Designing a nanobody against a MoaD family protein

A lone arginine stands on a helix in an otherwise largely nonpolar site on the target, a MoaD family protein from Coprothermobacter proteolyticus. Nearby lie two phenylalanines, an exposed stretch of strand and a proline-containing tail. The binder is a nanobody of 114 residues. All structures and binding outcomes here are computed predictions, and none comes from an experiment.

Target sequence: MKLEVEFFATLRLKLPKPTYEVDMPEGSTVKDLMRELDRITGQPVSEELFRGDEVIPGTVLLLNGKNILHLNGIHTPLEPGKVAVFPPVAGG

Starting nanobody: QVQLVESGGGLVQAGGSLRLSCAASGSIADLIYGGWYRQAPGKQRELVAAILEDDGIDYADSVKGRFTLSRDNAKNTVYLQMNSLKPEDTAVYYCNVYLDGDYWGQGTQVTVSS

A model of the two together, with the target as the first chain:
Amino acid sequence: MKLEVEFFATLRLKLPKPTYEVDMPEGSTVKDLMRELDRITGQPVSEELFRGDEVIPGTVLLLNGKNILHLNGIHTPLEPGKVAVFPPVAGG
Amino acid sequence: QVQLVESGGGLVQAGGSLRLSCAASGSIADLIYGGWYRQAPGKQRELVAAILEDDGIDYADSVKGRFTLSRDNAKNTVYLQMNSLKPEDTAVYYCNVYLDGDYWGQGTQVTVSS
Repeated sequence: MKLEVEFFATLRLKLPKPTYEVDMPEGSTVKDLMRELDRITGQPVSEELFRGDEVIPGTVLLLNGKNILHLNGIHTPLEPGKVAVFPPVAGG
Repeated sequence: QVQLVESGGGLVQAGGSLRLSCAASGSIADLIYGGWYRQAPGKQRELVAAILEDDGIDYADSVKGRFTLSRDNAKNTVYLQMNSLKPEDTAVYYCNVYLDGDYWGQGTQVTVSS
């Protein structure tokens, strides 16, 4: 399935590209996406957004416009479309 | 669809205060993410403060305790109260909101003299 991932806030400022096209296997979750984003960006993006399986306070992650905190958090199943990623303002 | 207009910038002496306003041309009641960025000459743009849809607020360490972000849904406006200003706060300040997409203001200059 195809996803367009756009980074905002501090990640938009630090990453070489603001947007990445990602191909994920059917049945993948947000957790699987975080591992793939770490791989393709070469940076520990997952650690800026999650502490273990919990969302770090200040993080916003939208799957097709819906905040994953209103879905199943890091275990939310992926859908084709757009992902928007806003890390916390303070680094940690 | 939505236009953002910043105001309240200007010249102020160190230790002074300014209040920035970001007026939206439409409703911000469904705001998912809003905030202020700044960019000083020759430096990268940095995120200063952000407000989330649940009114959670997060600040950069460099401004924490001095700056206060708030919003007024009735006026469709986001504010940044800046106290105890330092010359290092000199920058163009940009308002940003995420609603159904990403929207930016044109920026307002803040200059803090020593």

Numbering runs sequentially along each chain, not by an antibody scheme. In the starting model, the binder's I32, Y33, L52 and Y98 cover nonpolar target surface, helped by framework residues Y37 and L47, while its D102 pairs with the target's arginine, R12. Each round makes a change to the running best and is compared with it.

Round 1. Under Y98T, the interface is predicted to become much weaker. The binder's Y98, in CDR3, lies against the target's F8, L62 and F86, and with threonine there the complex can no longer be modelled with confidence. Threonine keeps a hydroxyl but holds it close to the backbone, so it probably cannot reproduce the fit of tyrosine. The change is dropped.

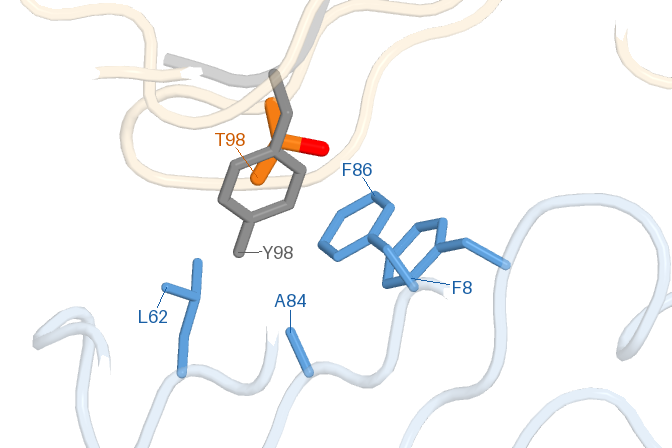
Y98T near the target's F8, L62 and F86, with the old side chain gray, the new one orange and target residues blue. Only one of the repeated predictions is pictured each time, with dashes for its possible hydrogen bonds; some don't hold up in repeat predictions, and the text doesn't count them.

Round 2. The Y33L variant shows far poorer predicted binding and is set aside. The binder's Y33, in CDR1, rests on the target's F86, whereas the leucine variant has no reliable placement. Leucine is hydrophobic but branched, which suggests that a flat ring suits this spot better than nonpolar bulk alone.

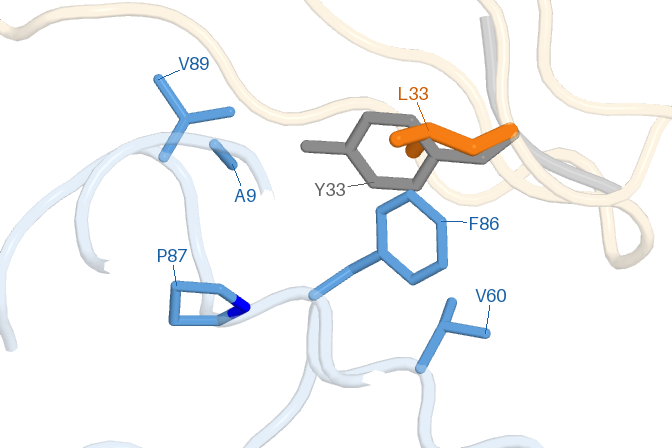
Y33L laid onto the earlier design's pose, near the target's A9, V60 and F86.

Round 3. For Y98F, the computed change in binding is a large decrease, so tyrosine stays. Phenylalanine could in principle cover the target's F8, L62 and F86, yet the binding mode becomes uncertain. Only the hydroxyl has gone, so it appears to matter, although the modelled contacts show no hydrogen bond to the target that would explain why.

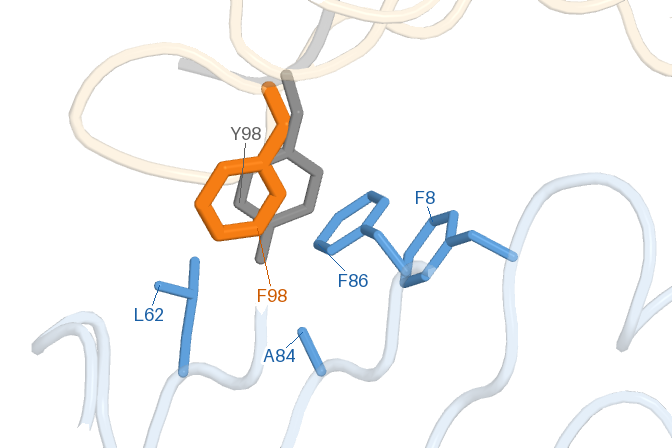
Y98F beside the target's F8, L62, A84 and F86.

Round 4. With L52F, predicted binding is greatly diminished, and the change is not kept. The binder's L52, in CDR2, sits against the target's G58 and V60, and the variant finds no dependable fit. Glycine lets a neighbouring side chain come close to its backbone, and a larger, rigid ring may be too much for that space.

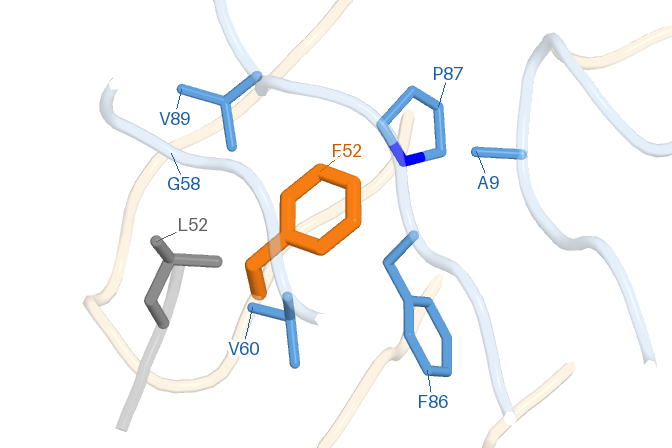
L52F among the target's G58, V60, F86 and P87.

Round 5. Y33D is expected to make the interface much weaker and is discarded. The binder gives up the ring that touches the target's F86, and no trustworthy complex emerges. Aspartate is short and charged, and burying it beside a phenylalanine would probably cost its bound water with little in return.

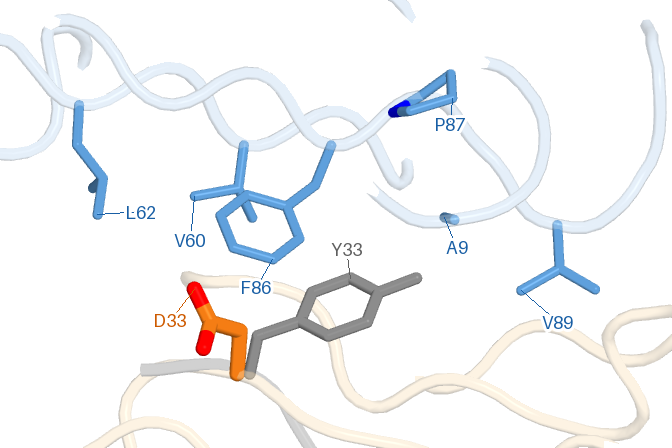
Y33D superimposed on the earlier pose, near the target's V60, L62 and F86.

Round 6. The Y33S variant also binds far more poorly in the prediction and goes no further. Serine carries no charge, yet the binder's position on the target is again unresolved. The loss of ring contact with the target's F86 is the likely common cause.

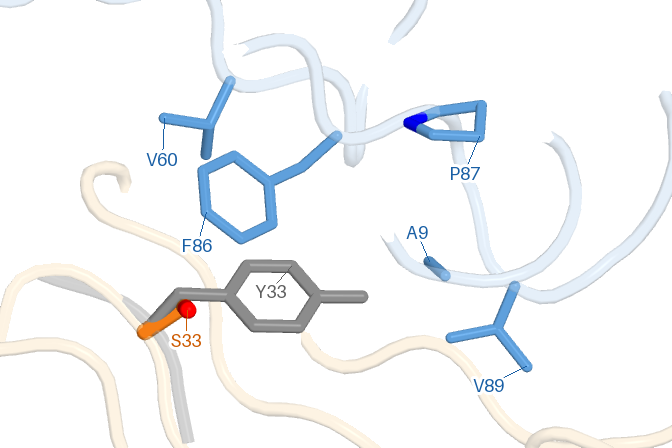
Y33S placed on the earlier pose, with the target's A9, F86 and P87.

Round 7. For I28L, there is essentially no change in predicted binding. Neither isoleucine nor leucine at this CDR1 position touches the target consistently. Elsewhere, the binder's D58 gains a hydrogen bond to the backbone of the target's A90, without evident benefit. The running best keeps I28.

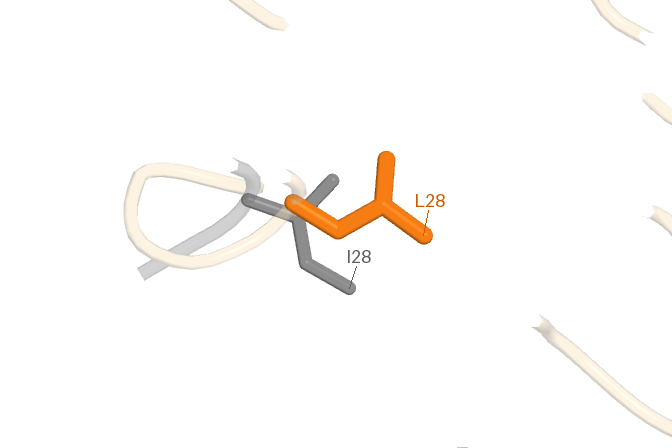
I28L, with no target residue near enough to be drawn.

Round 8. With I at position 98, the change Y98I, modelled binding is sharply diminished. Isoleucine seems a reasonable partner for the target's nonpolar F8, L62 and F86, but it yields no credible arrangement of the two chains. Hydrophobicity alone apparently cannot replace tyrosine, which is retained.

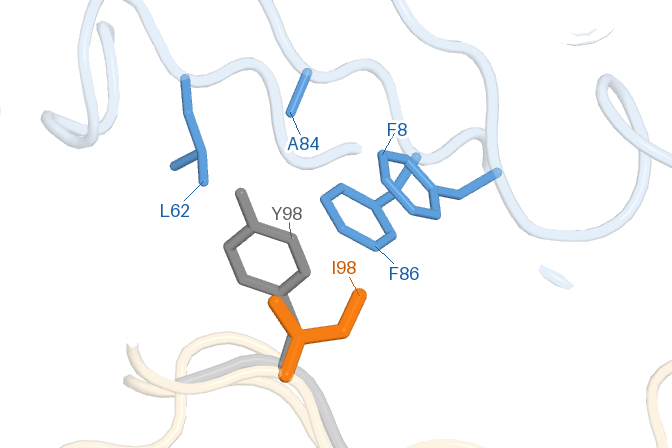
Y98I overlaid on the earlier pose, beside the target's F8, L62 and F86.

Round 9. Under Y33E, the predicted interface becomes much weaker, and Y33 remains. Glutamate reaches farther than aspartate, but it still offers the target's F86 a charge in place of a ring, and the complex is poorly defined. Extra length does not seem to supply what is missing.

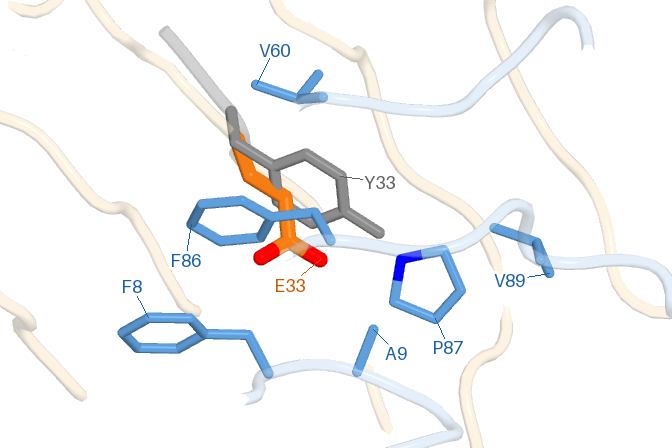
Y33E laid onto the earlier pose, near the target's F8, V60 and F86.

Round 10. The D58T variant shows much poorer computed binding and is dropped. The binder's D58, in CDR2, lies against V89 in the target's tail and hydrogen bonds to its backbone. With threonine, the docking is uncertain. A branched hydroxyl side chain may lack the reach or geometry with which the carboxylate meets the tail.

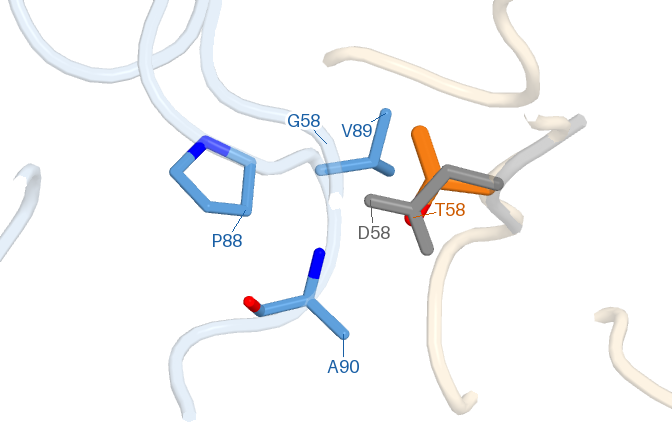
D58T superimposed on the earlier pose, by the target's P88, V89 and A90.

Round 11. For D102N, the prediction is a large decrease in binding, so aspartate stays. The binder's D102, in CDR3, touches the target's F8 and forms a salt bridge with its R12. Asparagine has nearly the same shape but no charge, and the variant cannot be placed reliably. This points to the charge pair as an anchor.

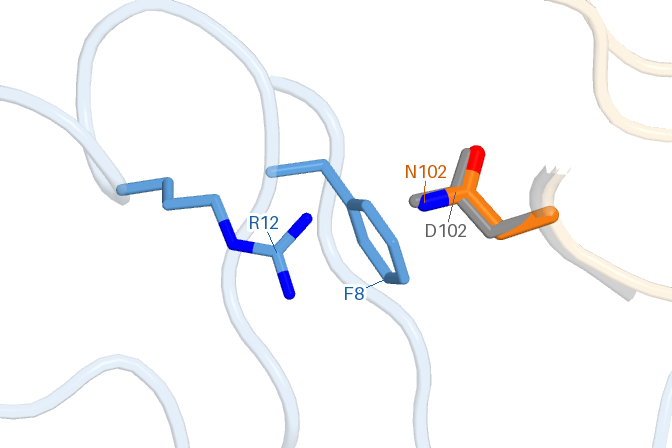
D102N placed on the earlier pose, next to the target's F8 and R12.

Round 12. With Y59Q, predicted binding is enhanced, and the variant becomes the running best. At this CDR2 position, tyrosine and glutamine both only graze the target's V89 and A90. Meanwhile the binder's Y37 stops packing against the target's A9, and its L52 loses touch with the target's V60. These contacts do not explain the gain.

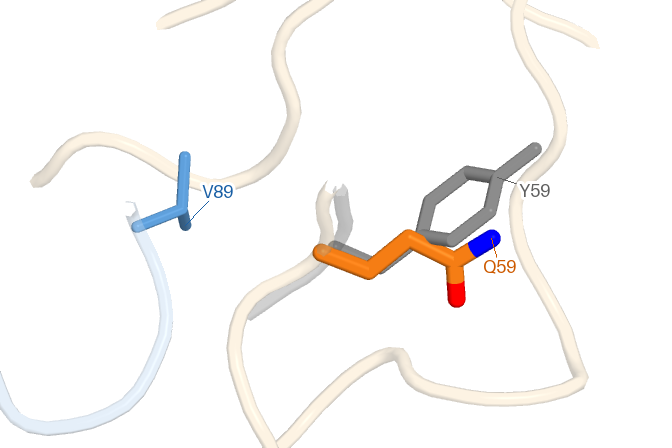
Y59Q near the target's V89.

Round 13. Under D102N, now on the design carrying Q59, the interface is again predicted to be much weaker. The neutral amide cannot form aspartate's salt bridge with the target's R12, and no convincing complex appears. The same result in a different background strengthens the case for the charge, and D102 is kept.

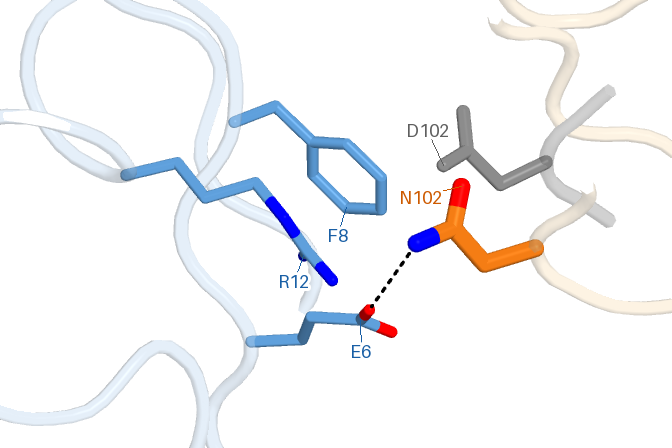
D102N with the target's E6, F8 and R12.

Round 14. The Y98S variant is expected to bind far more poorly and is discarded. Serine is too short to span the target's F8, L62 and F86, and the binding mode is left in doubt. Together with the threonine, phenylalanine and isoleucine variants, this suggests that the position needs both the ring and the hydroxyl at its tip.

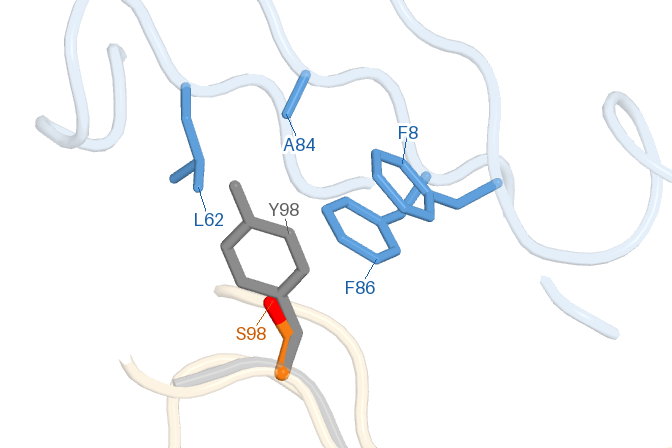
Y98S overlaid on the earlier pose, near the target's F8, L62 and F86.

Round 15. For G56Y, the computed change in binding is an increase. The binder's G56, in CDR2, makes no lasting contact, whereas tyrosine lies against the target's P57 and G58. The binder's L52 also regains the target's V60. Aromatic rings pack well on proline and on exposed glycine backbone, so the added surface plausibly accounts for the gain. Y56 joins Q59 in the running best.

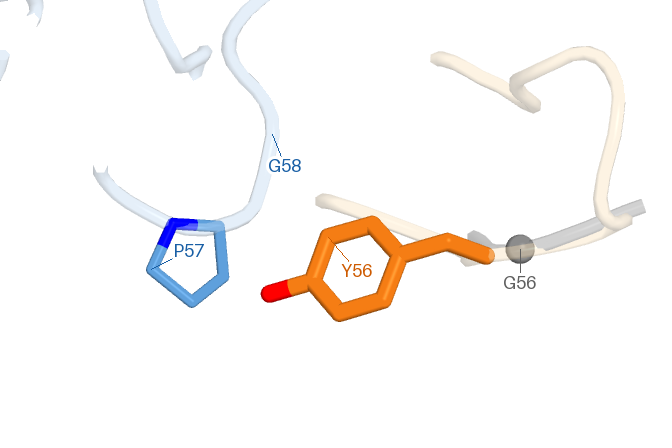
G56Y beside the target's P57 and G58.

Round 16. With I57T, modelled binding is enhanced, and the change is carried forward. Neither side chain at this CDR2 position keeps contact with the target. Elsewhere, the binder's Y33 adds packing on the target's A9, while its N96 hydrogen bonds to the target's R12 and its W104 lies against that arginine. The effect is probably indirect, perhaps a small shift in how the nanobody sits.

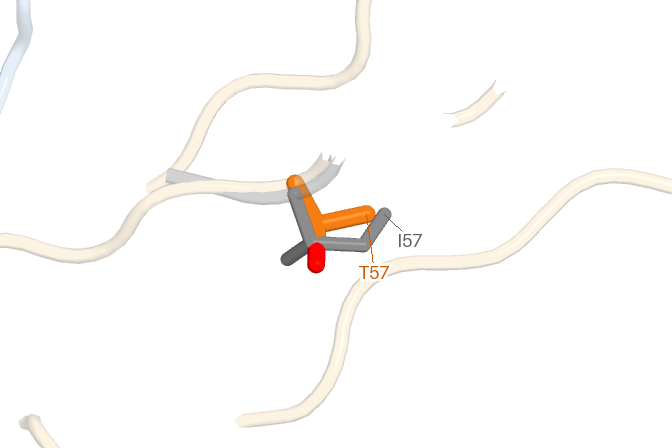
I57T, with no target residue close enough to appear.

Round 17. Under Y33H, the predicted interface is neither clearly stronger nor weaker. Histidine keeps the contact with the target's F86 but not with its A9, and the binder's N96 loses its hydrogen bond to the target's R12. Unlike leucine, aspartate, serine and glutamate, histidine has a flat aromatic ring, which may be why it is tolerated, though those were tried on the starting design. The running best keeps Y33.

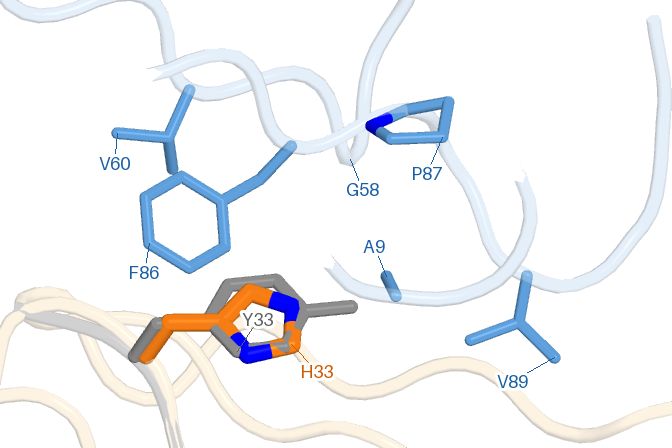
Y33H near the target's A9, V60 and F86.

The best design overall comes from round 16 and carries G56Y, I57T and Y59Q. It is predicted to bind far better than the start, with a confidently modelled interface.

Final nanobody: QVQLVESGGGLVQAGGSLRLSCAASGSIADLIYGGWYRQAPGKQRELVAAILEDDYTDQADSVKGRFTLSRDNAKNTVYLQMNSLKPEDTAVYYCNVYLDGDYWGQGTQVTVSS

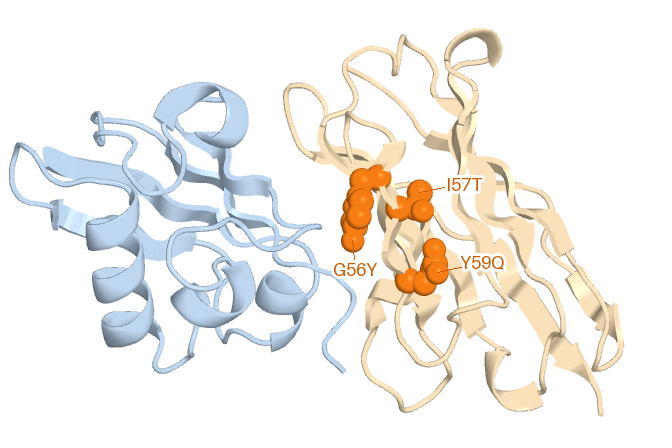
The whole final complex, with the target pale blue, the binder pale orange and the side chains that differ from the start as orange spheres.

Against this target, the predictions favor aromatic side chains over the two phenylalanines: tyrosine specifically at binder position 98, against the target's F8 and F86, and tyrosine or histidine at 33, against its F86. They favor a negative charge at binder position 102 for the target's R12, which the binder's N96 and W104 also contact in the final model.

In the binder's CDR2, they favor leucine at 52 against the target's G58 and V60, tyrosine at 56 over its P57 and G58, and aspartate at 58 beside its V89. Polar threonine at binder position 57 and glutamine at 59 are preferred, though they make little or no direct contact. The binder's I32, Y37, L47 and E53 also touch the target, but no round tests them.

The predictions argue against removing the ring at binder position 33, replacing Y98 even with phenylalanine, neutralizing D102, enlarging L52 to phenylalanine or exchanging D58 for threonine. They favor keeping these central contacts and adjusting the CDR2 positions around them.